# Minibinder recognition of a Roadblock/LAMTOR2 domain

The target is a Roadblock/LAMTOR2 domain-containing protein from Saccharomycetaceae.

Target sequence: MIIQSRNVKTLLDTLLKPVEIEPISFTTNPLQSSVLLASTNGSVISFSNSSSVNGDSHSVNNLKMMSLLIRDKWSEDQAQTDDRPASNRYKYELDNTGLNTNIYTYEIEDLHACVAQIPQSDLLLLFIADASYPYGLLVLKMKKSLLAFQDMYGYKLD

Starting binder sequence: SSAKEQLVELLDELGTYNQQAIKLGDKKVIKYIADTINMAIMTLFDEELSDEEKMKKIKIIKKRRDRVKKLVEELKAQ

Modelled complex:
């Protein structure tokens, strides 16, 4: 199935919304950004910024720079063969797929970042949120969000 | 009440304290609350834990919630 750029942008826009995860009753602020990256080099393929970010002419450049930095951190962590658990790595089996995924969290200045590879692909999904957003909720949101990108599993940029 | 119900109540209470701590601006308290919320979320959604194992983790989370309450009240008193 072919994924068109409009469909990706719509998914990324939807992911900004504060999500209620049953049975949790409290909500968070919206994500600041949701980003689809090339896993090979950190290039931004598509993104969505919240209204709190969209008024700044430097916001896209900042997003691109954070995306490169986070991808580099992810690449180093992904390459680790150490069997010890890392406090910023969360391993899950994605529901009904039989696939395992590693979800990573990072702190950059006062922002919380959460990144995961779309399974078997050359793609990363990245969330950026303010410091009030608990990492555990970002991780859970990422786990559920990866299921929405199943049409992109195995996608190669070559 | 069940482990699930207790974790949901704890998360609701911790969410309220989280908002208060953010307004007060104490980074150490904000981090302590966020870590406690993370423990509760991970316990709630861990399908490999028995109900009894979840109840053990809930006891720990409740002790942390009590400390969160004290830390936030101390911040308000400053």
């Amino acid at each position: 199935m072919i994924i068109q750029s409009r469909n990706v942008k719509t998914l990324l826009d939807t992911l900004l919304k504060p999500v209620e995860i049953e049975p949790i009753s409290f909500t968070t602020n919206p994500l600041q950004s949701s980003v689809l990256l090339a896993s090979t080099n950190g290039s931004v393929i598509s993104f969505s910024n919240s209204s709190s970010v969209n008024g700044d002419s430097h916001s896209v450049n900042n997003l691109k720079m954070m995306s490169l930095l986070i991808r580099d951190k992810w690449s180093e962590d992904q390459a680790q063969t150490d069997d010890r658990p890392a406090s910023n790595r969360y391993k899950y089996e994605l529901d009904n797929t039989g696939l395992n995924t590693n979800i990573y969290t990072y702190e950059i200045e006062d922002l919380h970042a959460c990144v995961a590879q779309i399974p078997q692909s050359d793609l990363l999904l990245l969330f950026i949120a303010d410091a009030s957003y608990p990492y555990g909720l970002l991780v859970l949101k990422m786990k559920k969000s990866l299921l929405a990108f199943q049409d992109m599993y195995g996608y190669k940029l070559d | 009440s069940s482990a699930k119900e207790q974790l949901v109540e704890l998360l609701d209470e911790l969410g309220t304290y989280n908002q208060q701590a953010i307004k007060l601006g104490d980074k150490k308290v904000i981090k302590y609350i966020a870590d406690t919320i993370n423990m509760a979320i991970m316990t709630l959604f861990d399908e490999e834990l028995s109900d009894e194992e979840k109840m053990k983790k809930i006891k720990i989370i409740k002790k942390r919630r009590d400390r969160v309450k004290k830390l936030v009240e101390e911040l308000k008193a400053q």

All structures and effects on binding described here are computed predictions, not laboratory measurements.

## The binder's first two helices and the following loop

The D12L/L44I mutant is predicted to diminish binding. It removes a negative charge from binder helix 1 and puts a β-branched side chain into helix 2. Neither it nor the starting binder can be placed reliably on the target, so contacts cannot explain the loss. The starting design remains the parent sequence, on which each mutant is built until a better one replaces it.

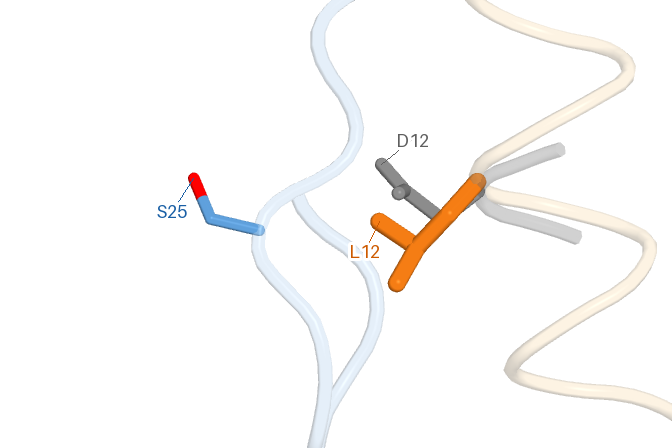
The binder's D12L replacement is shown with target S25, with the old side chain in gray, the new one in orange and the target in blue. In every panel, a dashed line is a polar contact in that particular model; only those that persist from model to model count as bonds in the text.

I22N/L44M is predicted to be tolerated, leaving binding about the same. Binder position 22 becomes polar, while position 44 stays hydrophobic but gains flexibility. The binding mode is still uncertain, and the parent sequence is kept.

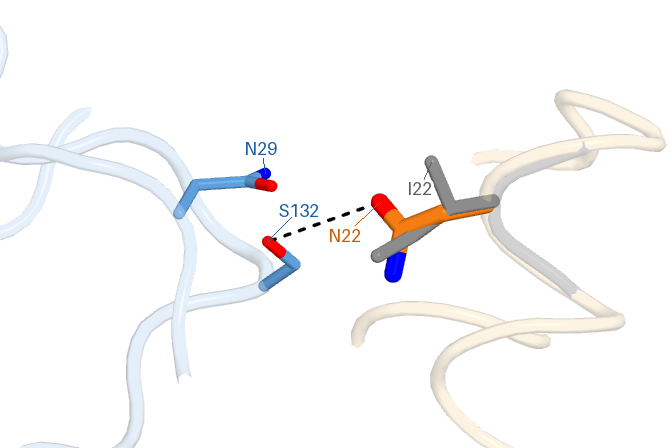
I22N is shown with target N29 and S132, with the old binder superimposed on the new pose.

L11Y/I41R is predicted to be damaging and is not adopted. Two aliphatic binder side chains give way to a bulky phenol and a charged guanidinium group. This could disrupt a hydrophobic surface, but there is no dependable model of the complex to confirm it.

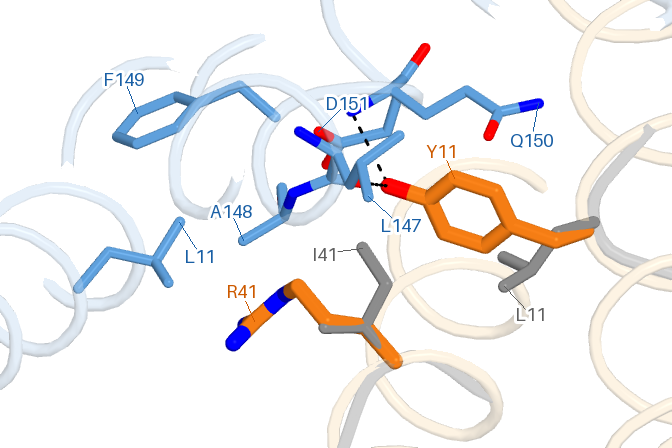
L11Y/I41R is shown with the target's own L11 and its L147 to D151 segment, with the old binder superimposed on the new pose.

For V8M/L11M, the prediction is essentially unchanged binding. Both methionines preserve the nonpolar character of binder helix 1, and the docking remains unresolved. Neither replacement is retained.

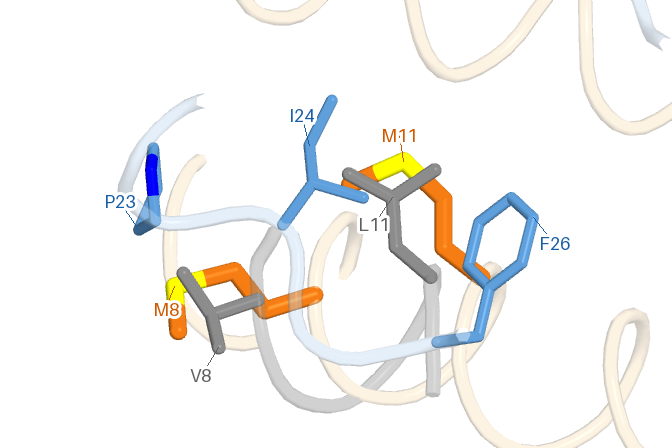
V8M/L11M is shown with target P23, I24 and F26.

D12S/I22T is also predicted to be tolerated. Small hydroxyl-bearing residues replace an acid and a hydrophobe in binder helix 1 without settling its orientation on the target. The parent sequence stands.

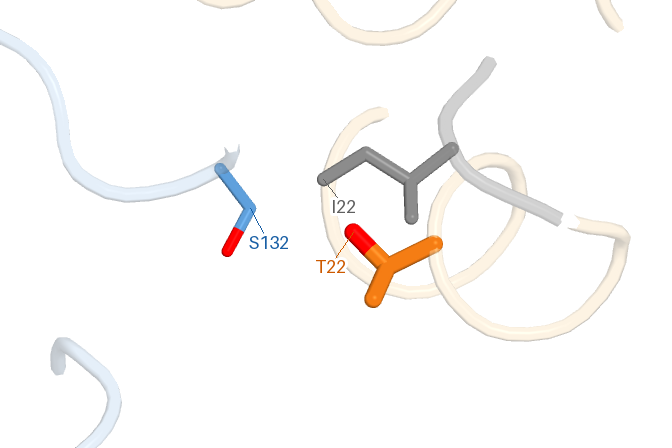
I22T is shown with target S132.

The single replacement D46S is predicted to be neutral. It removes a charge from the loop after binder helix 2, and the serine makes no persistent contact with the target. This mutant does not replace the parent sequence.

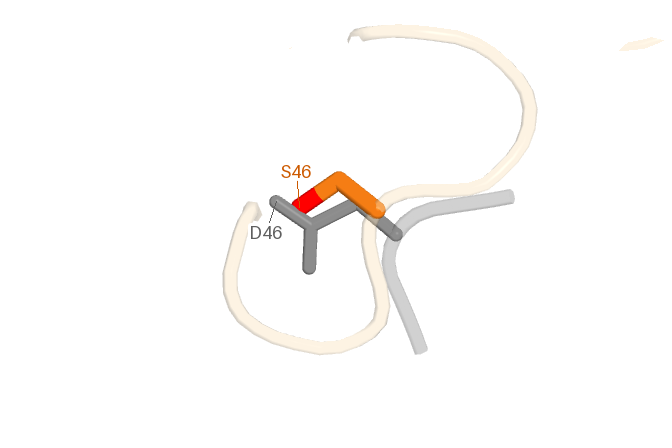
D46S is shown with no target residue near enough to be drawn.

N18E/L44N is predicted to diminish binding and is set aside. It adds an acid to binder helix 1 and exchanges a leucine in helix 2 for a polar residue less suited to a helix. Either could be costly, and the modelled complex is too uncertain to distinguish them.

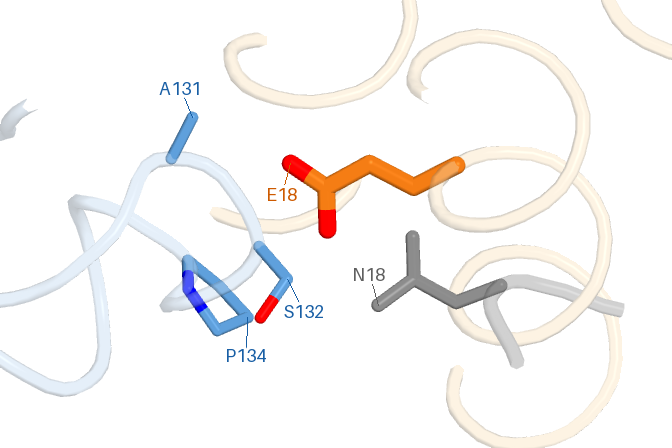
N18E is shown with target A131, S132 and P134.

## The surface around target F26 and P134

N18Y is predicted to boost binding greatly, and this mutant becomes the parent sequence. With asparagine at position 18, the binder has no well-defined place on the target. With tyrosine it does: Y18 rests against target F26 and P134 and forms a hydrogen bond to the backbone of target S132.

Because the replacement is made alone, the gain can be assigned to it. Tyrosine probably suits the site because its ring complements the nonpolar rings of phenylalanine and proline, while its hydroxyl can engage a backbone group. One side chain thereby bridges two target loops that lie far apart in sequence, a task for which the shorter asparagine is poorly equipped.

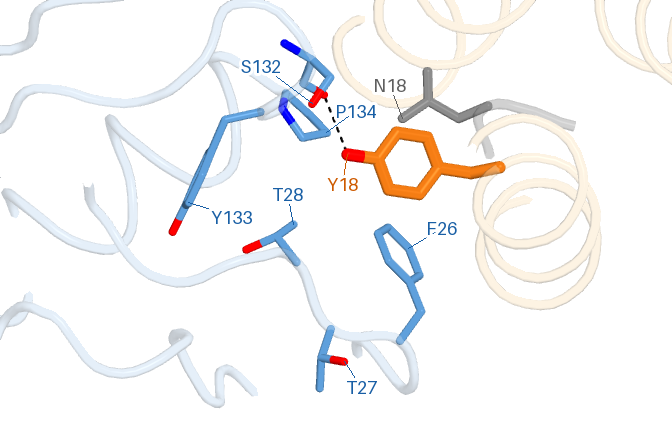
N18Y is shown with target F26, T27, T28, S132, Y133 and P134.

Y18L/N38F is predicted to be severely damaging, so the parent sequence is kept. In the parent, binder N38 on helix 2 lies against target P134 and Y135 and hydrogen-bonds to the backbone of target Y135 and G136. The mutant removes the hydrogen-bonding groups of both this asparagine and binder Y18, and it no longer docks in a defined way. The cost cannot be divided between the two replacements from this result alone.

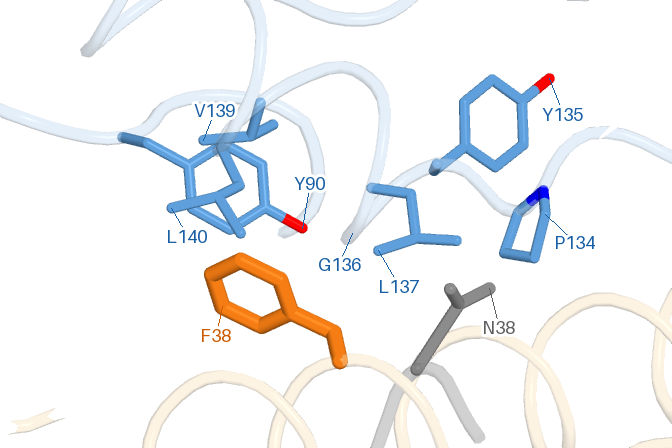
N38F is shown with target Y90, P134 to L137, V139 and L140.

Y18L/I37V is predicted to diminish binding and is not carried forward. Binder V37 meets target F26 and P134, as I37 does. Binder L18, however, only grazes target S132 and P134, giving up the tyrosine's hydrogen bond and its contact with target F26. New packing of binder L11 against target I24, and of binder I22 against target S132, does not compensate.

The contacts point to the missing tyrosine as the likelier cause. Since Y18L fares much worse when paired with N38F, the comparison also suggests that phenylalanine at binder position 38 carries a cost of its own.

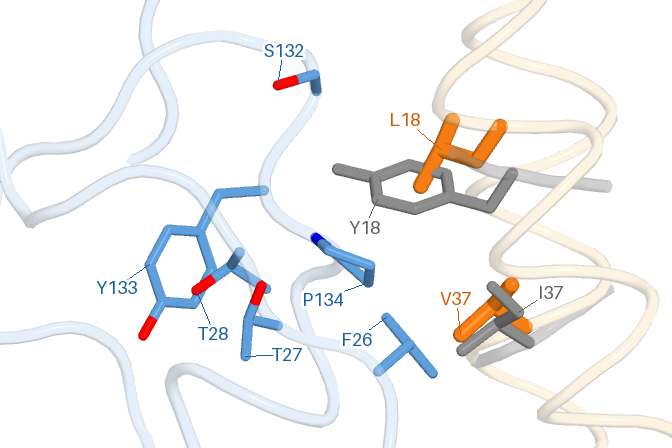
Y18L/I37V is shown with target F26 to T28 and S132 to P134.

For D12Y/N38V, a large loss of binding is predicted, and the parent sequence stays. Binder D12 ordinarily forms a hydrogen bond to target S25, so this mutant alters polar contacts on both helices. Tyrosine is much larger than aspartate, and the valine side chain cannot reproduce the asparagine's bonds to the target backbone. The binder loses its reliable placement, and either replacement may contribute.

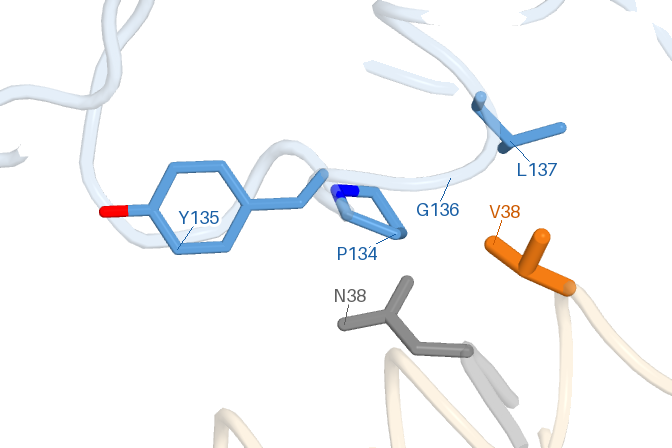
N38V is shown with target P134, Y135, G136 and L137.

## The edge beside target S132

I22H is predicted to be damaging and is discarded. Both isoleucine and histidine at this position in binder helix 1 make only glancing contact with target S132, so the contacts do not explain the decline.

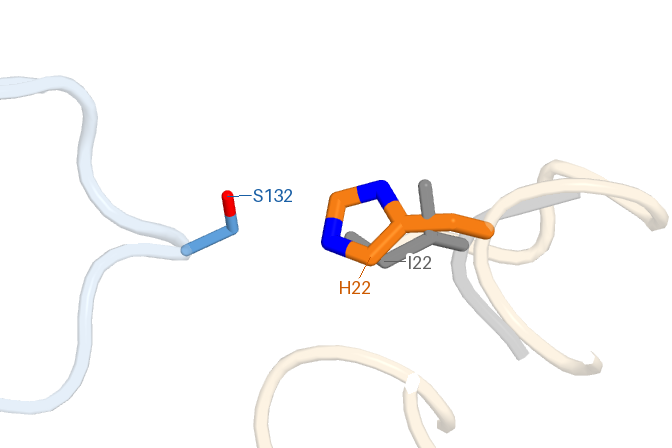
I22H is shown with target S132.

K4R/A34V is predicted to be advantageous, and both replacements enter the parent sequence. Near the start of helix 1, binder K4 has no lasting target contact, whereas R4 brushes target P23. In helix 2, binder A34 sits against target P134, and the larger V34 reaches target S132 as well. The added contact surface may account for the gain, but neither replacement is tested alone.

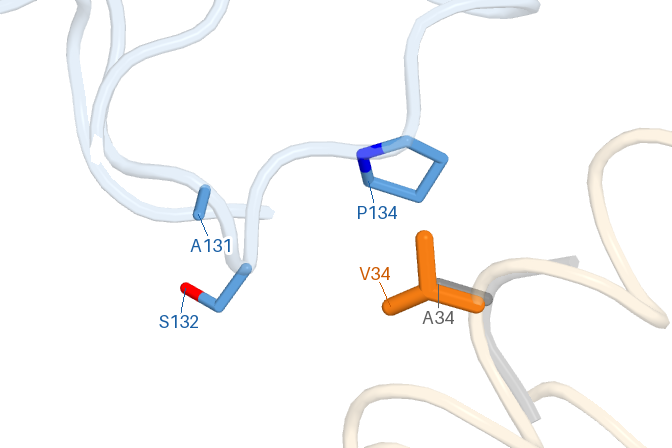
A34V is shown with target A131, S132 and P134.

## The backbone of target Y135 and G136

N38T is predicted to boost binding and is carried forward. Binder T38 preserves the asparagine's hydrogen bonds to the backbone of target Y135 and G136, while its packing shifts from target P134 and Y135 to target Y135 and G136. The gain comes even though binder Y18 loses its contact with target P134.

A plausible reason is that threonine combines a hydroxyl and a methyl group in a compact side chain. Glycine leaves the target backbone accessible, and threonine can fit closely there while still providing a polar partner.

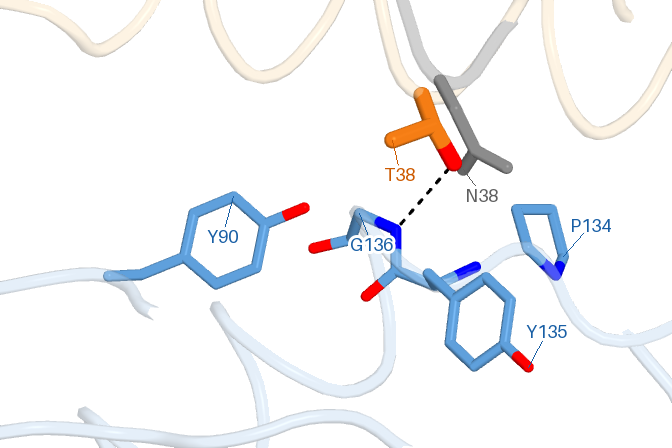
N38T is shown with target Y90, P134, Y135 and G136.

The I37V/T38I mutant is predicted to diminish binding sharply and is rejected. No trustworthy arrangement of the complex remains. Valine at binder position 37 maintains the contacts with target F26 and P134 in the earlier Y18L/I37V mutant, so suspicion falls mainly on T38I, although it is not isolated. Isoleucine shares threonine's β-branching but is larger and has no hydroxyl to offer the target backbone.

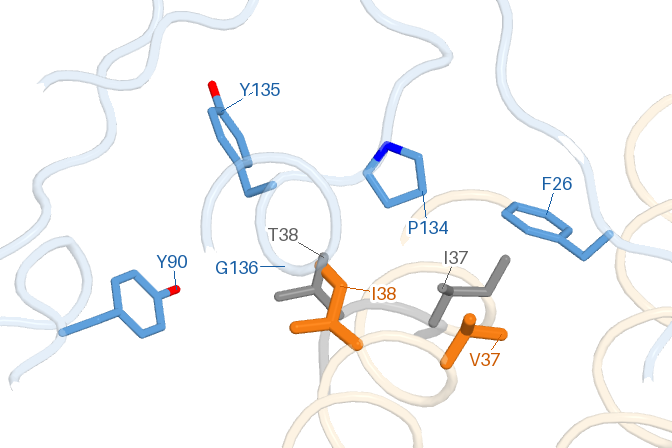
I37V/T38I is shown with target F26, Y90, P134, Y135 and G136.

V8W/T38M is predicted to be highly damaging, leaving the parent sequence in place. Binder V8, which lies against target P23, becomes a much bulkier tryptophan, and the hydrogen-bonding T38 becomes a long, nonpolar methionine. The binding mode is again undefined.

Phenylalanine, valine, isoleucine and methionine at binder position 38 thus all accompany large predicted losses. Each comes with a second replacement, but together they suggest that hydrophobic contact cannot substitute for hydrogen bonding at this site.

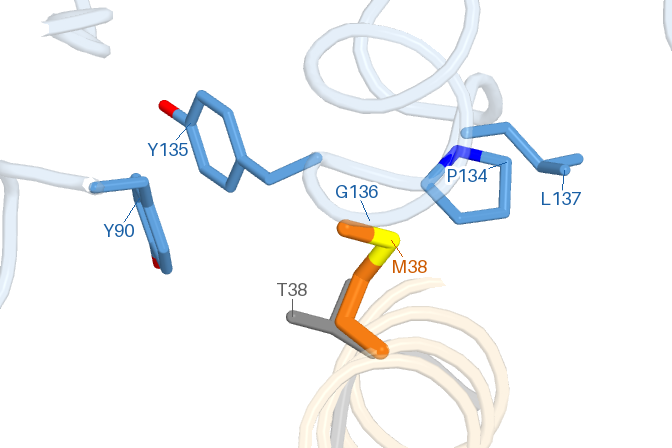
T38M is shown with target Y90 and P134 to L137, with the mutant superimposed on the earlier design's pose.

## The binder's loop and hydrophobic face

V34A/D46S is predicted to be advantageous and becomes the parent sequence. Binder position 34 returns to alanine, keeping its contact with target P134 and giving up target S132. Binder S46, like the aspartate before it, has no stable partner on the target. The new contacts arise elsewhere: binder Y18 regains target P134, while binder E47 settles against target Y92 and hydrogen-bonds to the backbone of target E93.

The smaller alanine may let helix 2 seat differently, or the serine may let the loop reposition its neighbor. D46S alone is predicted to be neutral in the starting design, but that different background cannot establish which replacement matters here.

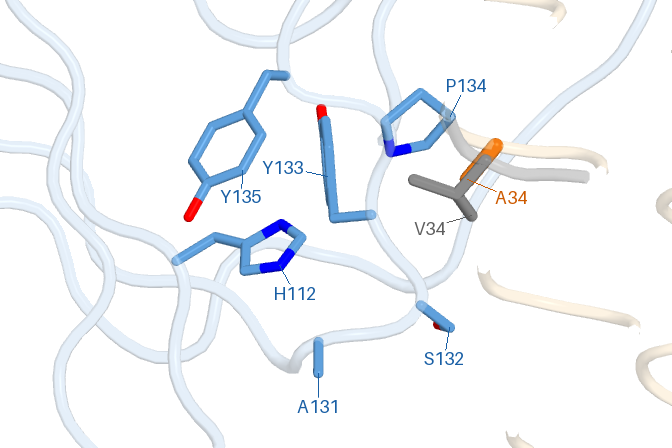
V34A is shown with target H112 and A131 to Y135.

L11Q/I37M is predicted to diminish binding and is not retained. Binder L11 lightly contacts target I24 and F26, whereas the polar Q11 skims only the latter. Binder M37 keeps the isoleucine's contacts with target F26 and P134. Farther along helix 2, binder M42 gains target L140, and binder F45 gains target I21 and I24.

Against these additions, binder Y18 loses its packing with target F26 and T28, and binder E47 loses its packing with target Y92. The lost contacts appear to be worth more than the new ones, though the rearrangement cannot be traced to one replacement.

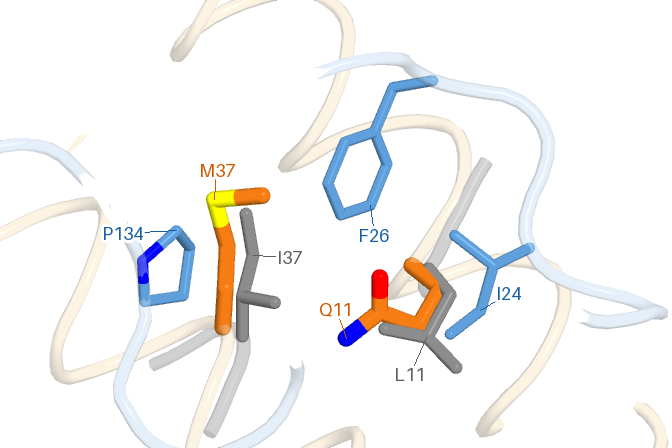
L11Q/I37M is shown with target I24, F26 and P134.

## The assembled interface

The best design overall is the V34A/D46S mutant, which differs from the starting sequence by K4R/N18Y/N38T/D46S. It is predicted to bind far better than the starting design, and its interface is modelled with confidence.

Final binder sequence: SSAREQLVELLDELGTYYQQAIKLGDKKVIKYIADTITMAIMTLFSEELSDEEKMKKIKIIKKRRDRVKKLVEELKAQ

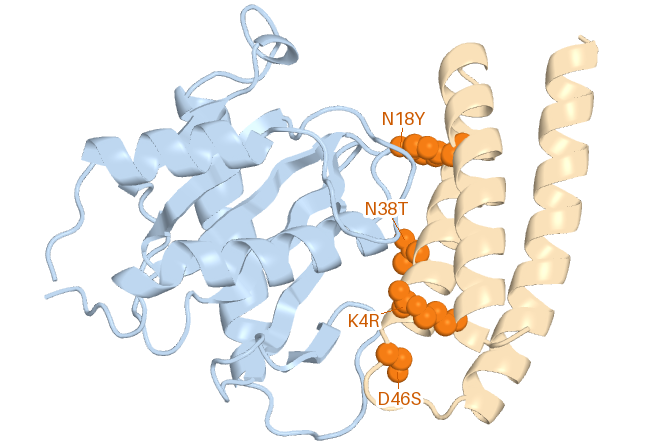
The whole final complex is shown with the target in pale blue, the binder in pale orange and the side chains that differ from the start as orange spheres.

The predictions favor a binder that combines close packing with hydrogen bonds to the target backbone between S132 and G136. The clearest preferences are at binder positions 18 and 38, where single replacements improve the design. Position 18 favors tyrosine, which lies against target F26, T28 and P134 and bonds to the backbone of target S132. Position 38 favors a compact polar side chain that bonds to the backbone of target Y135 and G136, with threonine preferred to asparagine.

Around these anchors, the favored design presents a hydrophobic face. Binder I30 meets target S132, the small A34 meets target P134, and I37 spans target F26 and P134. Binder I41 covers target I24, G136, L137 and L140, while binder M42 reaches target Y90, G136 and V139. Binder V8, L44 and F45 gather around target P23, with F45 also touching target L140. Polar binder residues add hydrogen bonds: D12 to target S25, Q19 to the backbone of target T27, and E47 to the backbone of target E93. These supporting roles rest mainly on the modelled structure rather than on isolated replacements.

The predictions disfavor histidine at binder position 22 and, on the evidence of paired replacements, leucine in place of Y18 and hydrophobic side chains at position 38. More tentatively, they caution against polar or charged residues at binder positions 11 and 41. They favor keeping the tyrosine's packing and the hydrogen bonds to the target backbone over gaining hydrophobic contacts elsewhere.